Refining a minibinder against a DUF2591 protein

The target is a DUF2591 domain-containing protein from Pseudomonadota. The binding site is a patch of its strands and neighboring loops, with a mix of nonpolar, polar and acidic side chains.

Target sequence: MTDRELLERAARAAGIDAEFHPDEAYESEGMWLKGARSPDNSAYWNPLHDDGDALRLAVALRMNLVLVTFGASARCEDAPSKWADENLSATDDPYAATRRAIVRAAAAMCPTEGGEG

Starting minibinder, 92 residues: SKVEEAKEAIKIIAEALKKEGMDLSKMAVLLGFIGPDLALQAIIYYGETYVKSKEVSESIKILKEAMKEMSDEEKEEAAKAAKKLMKKLAKQ

A model of the two together, with the target as the first chain:
């Protein structure tokens, strides 16, 4: 599953009205919040790269989070059997791993068409 | 099967952790709050960190190799068995 697909599904799960904008020239790619005014960075939403966006996503979906030395695990309270686990090596970024677990747990609230996974 | 290989390796690791004085009740609680993949990684992490034995090192290697071939469902089965085993060992 691509980062675009993860972000689109996570936004949908959280009720965030946004569309994906791949702006490689100026900023990291992310979701453009509909109704936002350009070029304000507050118009973008990317919980894979922004700690605040990730925390707000986790709060919005009432996630359970477990953060340990070797990884992170996230799940939505409403889908307690759908964990998103991120394993961590000594050289990995624990903040990025935590953000990714949060986004994957949110994306898991949206069923995938025909794909099992 | 890879699931049975994983369960056997986990048994060896869990028994060694108990011998080292680890609180297996607390570990069982942790395994219930994380997903199956991270649960198996927790067992590896604690085995590597707290047990210095050739038998445990070999069992960790077996568990790591088995996990490469296991489905999410098989990982869930192994993690569930690990939690049950740790609860059982904690009572002894």
């Amino acid at each position: 599953m691509t980062d675009r697909e993860l972000l689109e599904r996570a936004a949908r799960a959280a009720g965030i009205d946004a569309e994906f904008h791949p702006d490689e020239a100026y900023e990291s790619e992310g979701m453009w919040l509909k109704g936002a005014r350009s070029p304000d960075n507050s118009a973008y939403w990317n919980p894979l790269h922004d700690d605040g966006d990730a925390l707000r996503l986790a709060v919005a979906l009432r996630m359970n989070l477990v953060l340990v030395t070797f990884g992170a695990s996230a799940r939505c309270e409403d889908a307690p059997s759908k964990w998103a686990d991120e394993n961590l090596s000594a050289t990995d970024d624990p903040y990025a791993a935590t953000r990714r677990a949060i986004v994957r747990a949110a994306a898991a609230m949206c069923p995938t068409e025909g794909g099992e996974g | 099967s890879k699931v049975e290989e994983a369960k056997e390796a986990i048994k060896i690791i869990a028994e060694a952790l108990k011998k080292e004085g680890m609180d297996l009740s607390k570990m069982a609680v942790l395994l219930g709050f994380i997903g199956p993949d991270l649960a198996l990684q927790a067992i590896i992490y604690y085995g590597e960190t707290y047990v210095k034995s050739k038998e445990v090192s070999e069992s960790i290697k077996i568990l790591k190799e088995a996990m490469k071939e296991m489905s999410d469902e098989e990982k869930e089965e192994a993690a569930k068995a690990a939690k049950k085993l740790m609860k059982k060992l904690a009572k002894q």

On the target, the strands contribute Val66, Val68, Gly71, Ala72, Ser73, Asp85, Glu86 and Asn87, and the loops add Thr69, Phe70, Trp83 and Leu88. The binder meets them with a short loop, Ile34 and Gly35, and with helix 3, which follows it. All structures and outcomes here are computed, and none has been checked by experiment. Each step mutates the parent, meaning the best design so far, and is compared with it.

Step 1 puts asparagine in place of the binder's Phe33 and phenylalanine in place of Ala42. The pair scores below the parent and is dropped. Phe33, in helix 2, only grazes the target's Val66, Ser73, Arg75 and Trp83, while Ala42, in helix 3, rests against Phe70. The variant has no reliable bound model. A large ring at 42 may crowd Phe70, but either mutation could be responsible.

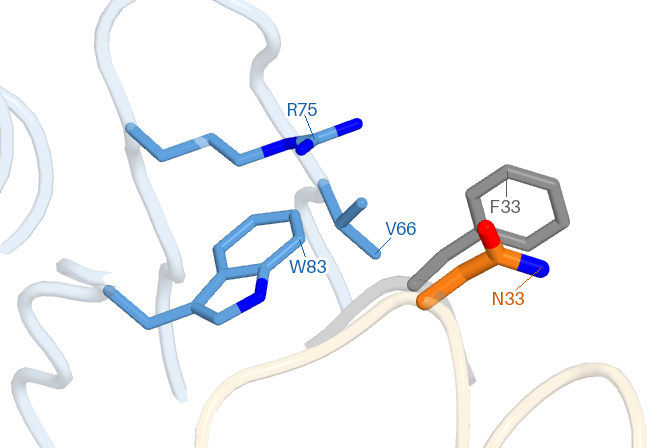
Asparagine in place of Phe33 near Val66, Arg75 and Trp83, with the old side chain gray, the new one orange and target residues blue. Each close-up shows one of several predicted models, with close polar atoms joined by dashes; the text counts only contacts that most of the models share.

Step 2 tries tryptophan in place of Gln41 and lysine in place of Ala42, both in helix 3. Predicted affinity is lower. In the parent, these positions lie against the target's Asn87 and Phe70, respectively. Both replacements are bulkier, and lysine brings a charge toward a nonpolar ring. Either might explain why no convincing complex emerges.

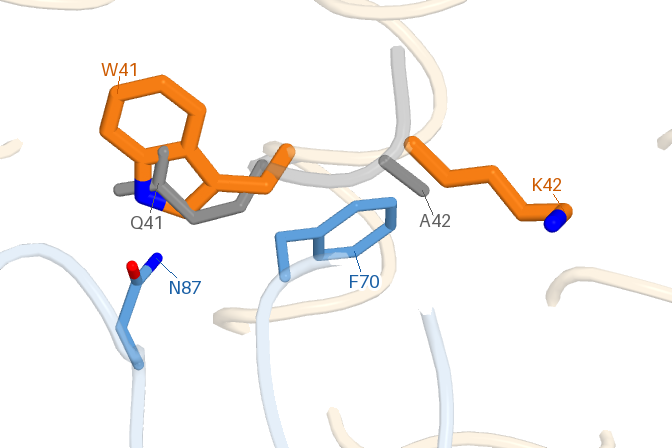
Tryptophan in place of Gln41 and lysine in place of Ala42, with the target's Phe70 and Asn87.

In step 3, phenylalanine in place of Leu30 and tyrosine in place of Leu38 are together predicted to diminish binding. Leu30, in helix 2, merely brushes the target's Val66 and Val68. Leu38, in helix 3, nestles against Phe70, Gly71, Ala72, Ser73 and Asp85, and its backbone hydrogen-bonds to Asp85. The variant's placement is uncertain. Tyrosine in such close quarters is the likelier culprit, though the pair cannot establish that.

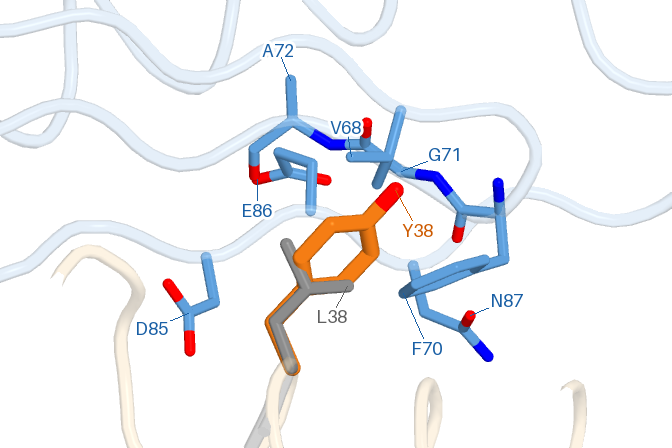
Tyrosine in place of Leu38, laid onto the parent's pose, among target residues including Phe70, Ala72 and Asp85.

Step 4 tests lysine in place of Leu38 alone, and it is predicted to be deleterious. A salt bridge to the target's Asp85 might seem plausible, but the variant finds no dependable binding position. Leucine covers a largely uncharged surface from Phe70 to Ser73, and burying a charge there probably costs more than the nearby acid can repay.

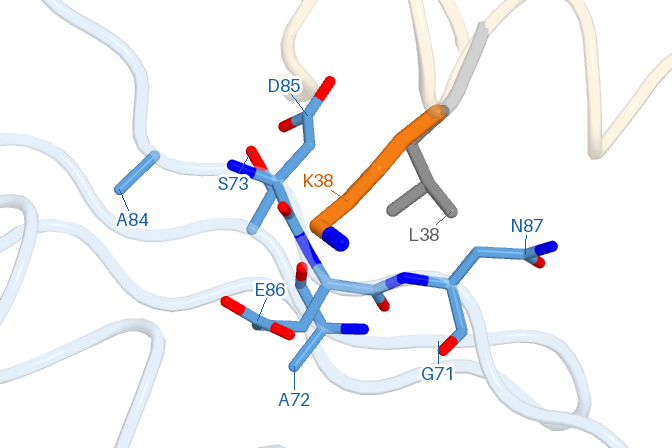
Lysine in place of Leu38, laid onto the parent's pose, near the target's Gly71, Ala72, Ser73 and Asp85.

Step 5 combines methionine in place of Ile34 with glutamate in place of Tyr45. This design scores below the parent, which is still the starting sequence. Ile34 lies on the target's Val66 and Ser73, with a backbone hydrogen bond to Trp83, and Tyr45 covers Thr69 and Phe70. No trustworthy pose remains. Methionine preserves nonpolar character, whereas glutamate trades an aromatic surface for a charge, so the latter is more suspect.

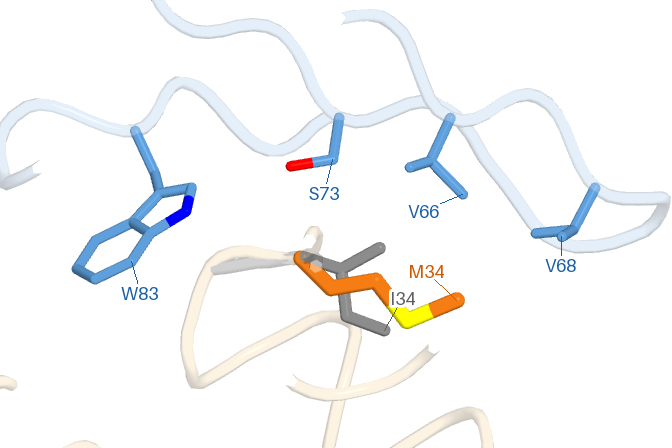
Methionine in place of Ile34, with the target's Val66, Val68, Ser73 and Trp83.

Step 6 puts serine in place of Asp37, near the start of helix 3, and is predicted to boost binding. Asp37 makes a backbone hydrogen bond to the target's Asp85, but also holds its negative charge close to that acid. Serine keeps the bond, packs against Asp85, and adds backbone and side-chain hydrogen bonds to Asn87. The binder's Gln41 also gains contact with Phe70. Relief of repulsion and the new bonds probably both help. Ser37 is carried forward.

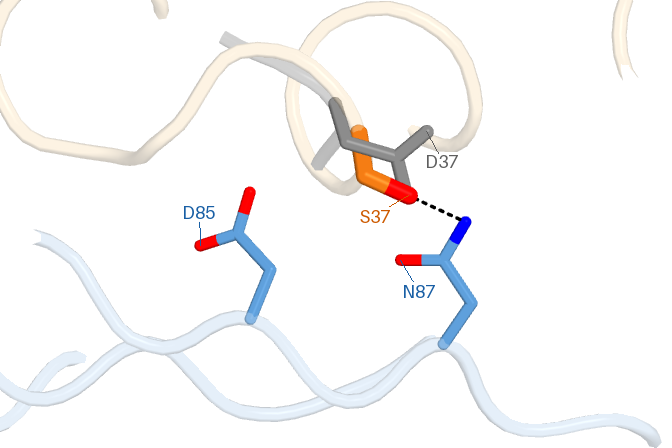
Serine in place of Asp37, beside the target's Asp85 and Asn87.

With phenylalanine in place of Leu38 in step 7, predicted affinity is far lower. Leucine's close fit against the target's Phe70 to Ser73 and Asp85 gives way to an unreliable model. Since phenylalanine is also hydrophobic, the inference is that shape matters: a rigid, flat ring may not fit where a branched side chain does.

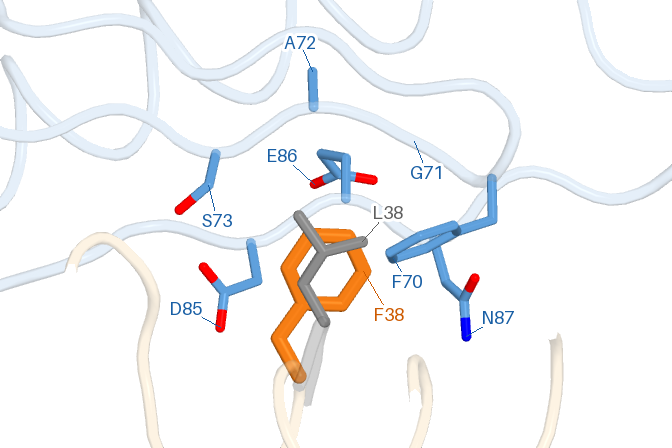
Phenylalanine in place of Leu38, among target residues including Phe70, Ala72, Ser73 and Asp85.

Step 8 introduces phenylalanine in place of Gly35 and scores far below the parent. This loop glycine hydrogen-bonds through its backbone to the target's Ser73 and Asp85, and the variant cannot be placed with confidence. Glycine allows a close approach and backbone angles that other residues disfavor. A bulky side chain could spoil either.

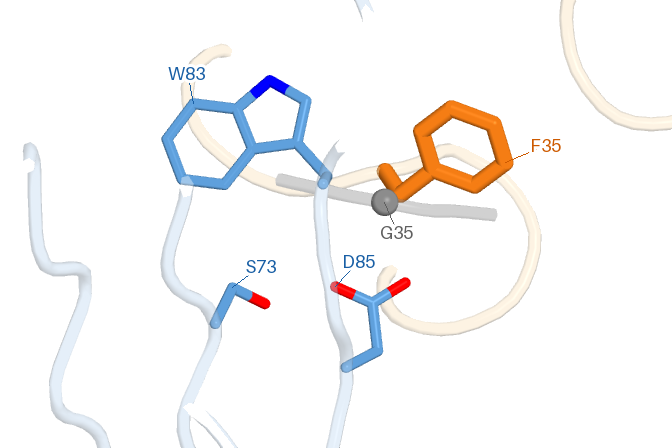
Phenylalanine in place of Gly35, with the target's Ser73, Trp83 and Asp85.

Step 9, glutamate in place of the binder's Lys88, is predicted to be roughly neutral. The position is in helix 5, and neither side chain makes lasting contact with the target, which is presumably why even a charge reversal matters little. The parent stays.

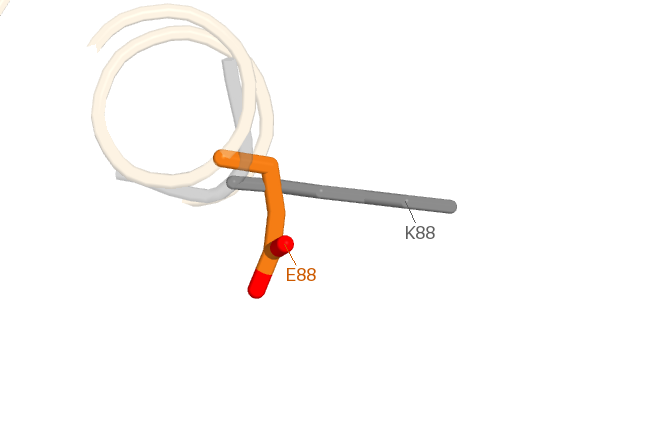
Glutamate in place of Lys88, with no target residue near enough to draw.

Aspartate in place of Ile34, in step 10, is predicted to diminish binding sharply. Isoleucine packs against the target's Val66 and Ser73, while the aspartate variant has no credible docked structure. A short, charged side chain prefers water and is probably a poor cover for valine.

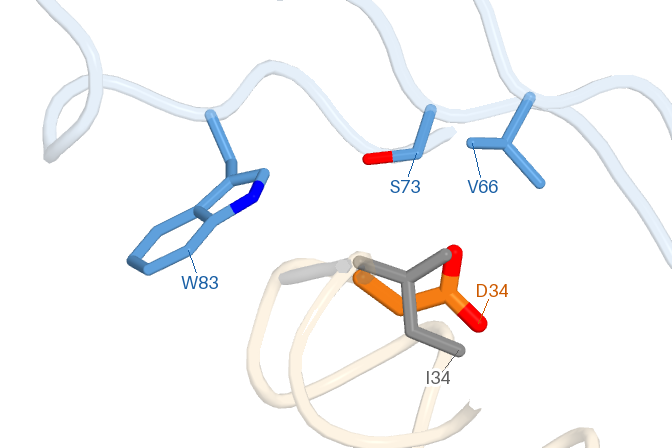
Aspartate in place of Ile34, laid onto the parent's pose, near the target's Val66, Ser73 and Trp83.

Step 11 puts glycine in place of Leu38, and the result scores far below the parent. The side chain that lay across the target's Phe70 to Ser73 is gone, and the predicted complex becomes uncertain. Glycine likely leaves a cavity and may loosen the helix too. Avoiding clashes seems insufficient here: the space needs filling.

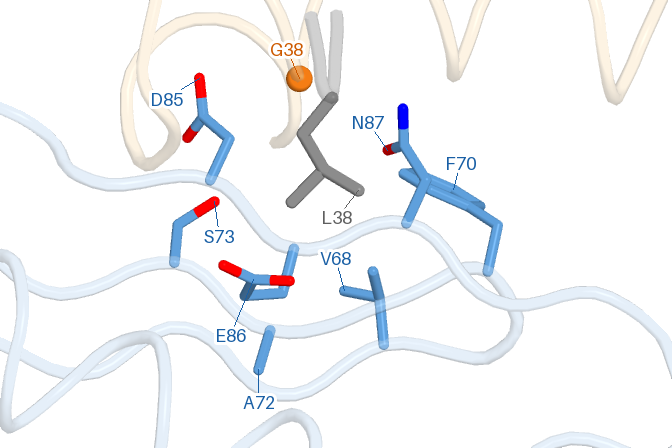
Glycine in place of Leu38, with target residues including Val68, Phe70, Ala72 and Asp85.

Step 12 uses asparagine in place of Gln41, which is predicted to be beneficial. Glutamine leans on the target's Phe70 and Asn87. Asparagine, one carbon shorter, stays against Asn87 and forms a hydrogen bond to the backbone of Phe70. The shorter reach appears to position the same amide group better. Asn41 joins Ser37 in the parent.

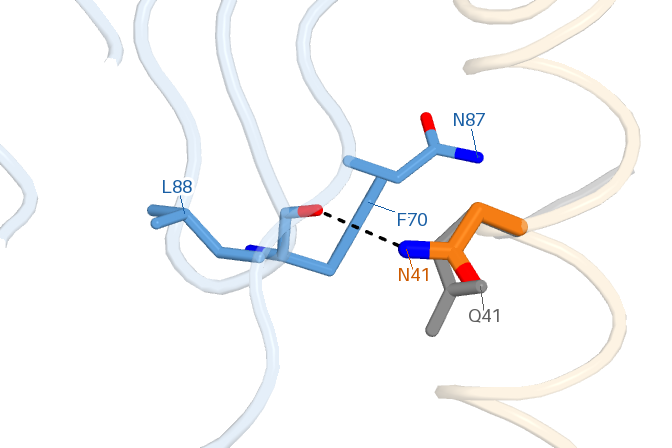
Asparagine in place of Gln41, with the target's Phe70, Asn87 and Leu88.

Step 13 pairs valine in place of Phe33 with glycine in place of Ala42. Predicted affinity is higher, and both mutations are kept. Valine, like the phenylalanine before it, only skims the target's Val66 and Trp83, while glycine has less contact with Phe70 than alanine had. These contacts do not explain the gain. Smaller residues may let their neighbors settle better, but neither mutation can be credited alone.

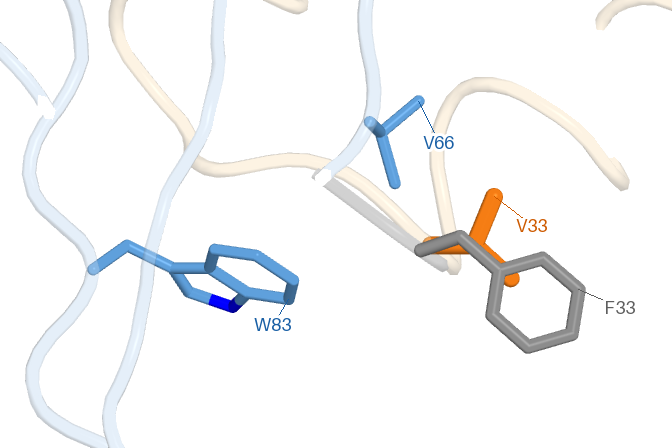
Valine in place of Phe33, near the target's Val66 and Trp83.

In step 14, valine in place of Pro36 is predicted to be strongly deleterious. The proline, at the start of helix 3, has only marginal contact with the target's Asp85 in this parent. Valine gains a backbone hydrogen bond to Asp85, and the binder's Leu30 now packs against Val68, so the contacts do not account for the loss. Proline may help by fixing the backbone where loop becomes helix.

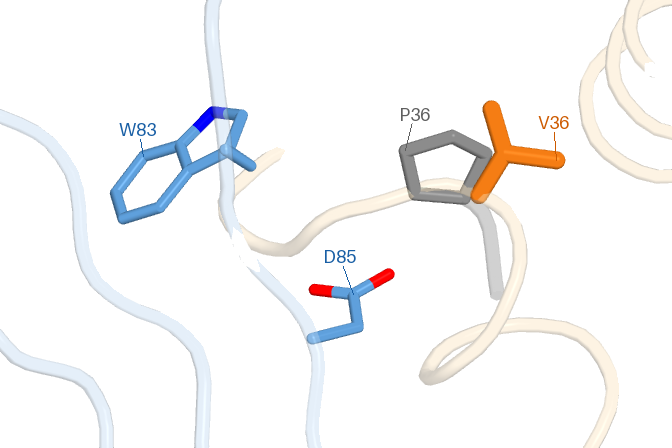
Valine in place of Pro36, with the target's Trp83 and Asp85.

Step 15 tries tyrosine in place of Ser37 and scores below the parent. Tyrosine keeps the backbone bond to the target's Asp85 and lies against Asp85 and Asn87, but serine's hydrogen bonds to Asn87 disappear. So does the bond from the binder's Asn41 to Phe70. The added packing apparently cannot make up for this polar network.

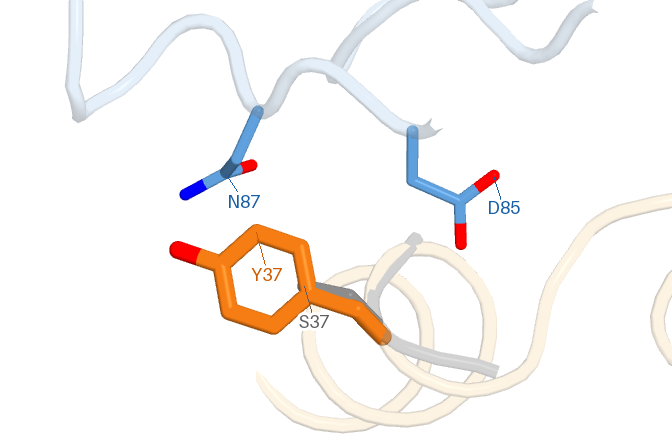
Tyrosine in place of Ser37, beside the target's Asp85 and Asn87.

Step 16 brings alanine in place of Pro36 and lysine in place of Tyr46. Together they are predicted to diminish binding greatly. Pro36 hardly reaches the target's Asp85, whereas Tyr46, in helix 3, packs against Phe70. The variant has no well-defined pose. Losing the aromatic contact could hurt, but step 14 suggests that losing proline might be enough.

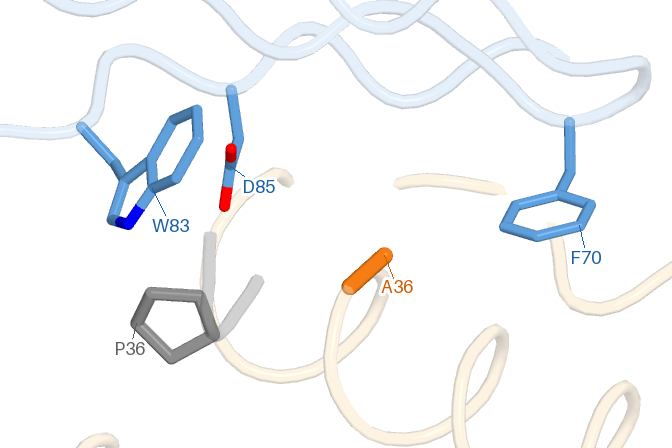
Alanine in place of Pro36, laid onto the parent's pose, with the target's Phe70, Trp83 and Asp85.

For step 17, with leucine in place of Ile34 and serine in place of Leu38, predicted affinity is much lower. Ile34 sits on the target's Val66 and Ser73. Leu38 by now also reaches Val68, and its backbone bonds to both Asp85 and Asn87. The variant yields no believable complex. Small, polar serine probably leaves a gap, as glycine seemed to, so this says little about leucine at 34.

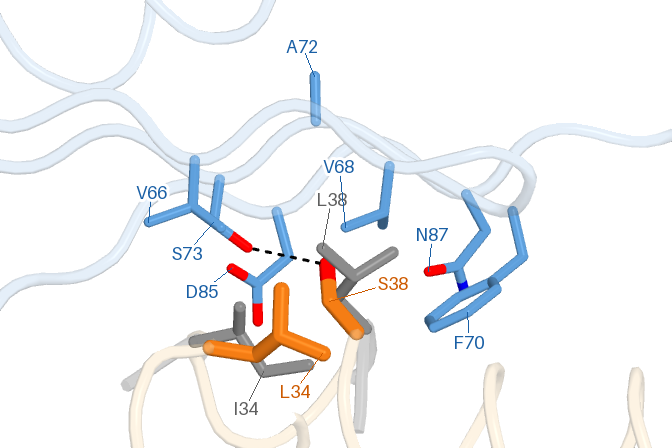
Serine in place of Leu38 and leucine in place of Ile34, with target residues including Val66, Phe70, Ser73 and Asp85.

Step 18 tests methionine in place of Ile34 by itself, and it scores above the parent. Isoleucine contacts the target's Val66 and Ser73, while the longer, flexible methionine stretches across Val66, Val68 and Phe70. This wider nonpolar contact seems to outweigh the loss of the backbone bond from the binder's Gly35 to Asp85. Met34 is kept. The result points to Glu45 as the problem in step 5, although the parent has changed since then.

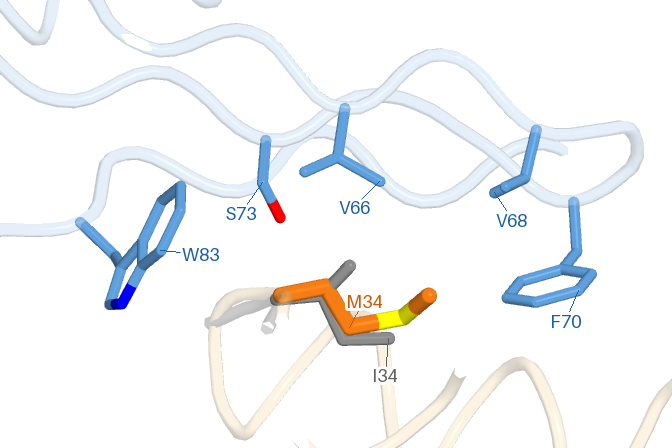
Methionine in place of Ile34, with the target's Val66, Val68, Phe70, Ser73 and Trp83.

That design is the best overall. It carries Val33, Met34, Ser37, Asn41 and Gly42, scores far above the start, and has a confidently predicted interface.

Final sequence: SKVEEAKEAIKIIAEALKKEGMDLSKMAVLLGVMGPSLALNGIIYYGETYVKSKEVSESIKILKEAMKEMSDEEKEEAAKAAKKLMKKLAKQ

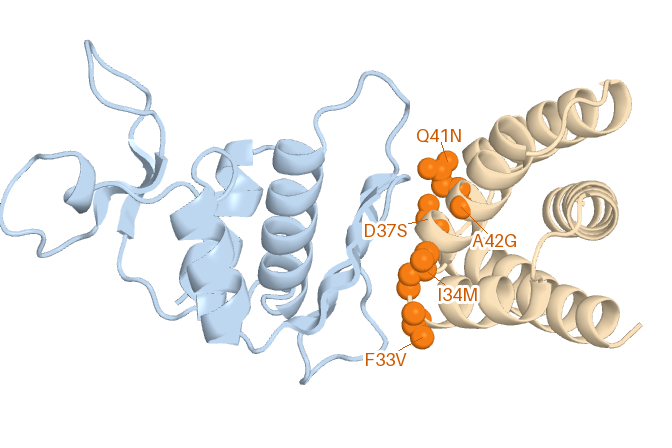
The final complex, with the target pale blue, the binder pale orange and side chains that differ from the start as orange spheres.

Against this target, the predictions favor a nonpolar center flanked by small hydrogen-bonding residues. At binder position 38 they favor leucine, fitted against the target's Val68, Phe70 to Ser73 and Asp85, and at 34 a flexible nonpolar chain spanning Val66, Val68 and Phe70. Serine at 37 suits Asp85 and Asn87, and asparagine at 41 bonds to the backbone of Phe70 and, in the final model, Leu88. Gly35, bonded to Ser73, and Pro36 appear to shape the approach. Tyr45 and Tyr46 cover Phe70, although neither is tested alone, and the smaller residues at 33 and 42 are favored as a pair. The predictions disfavor a charge at 34 or 38, a ring or a gap at 38, bulk at 35 or 37, replacing Pro36, and an acid at 37 facing the target's Asp85.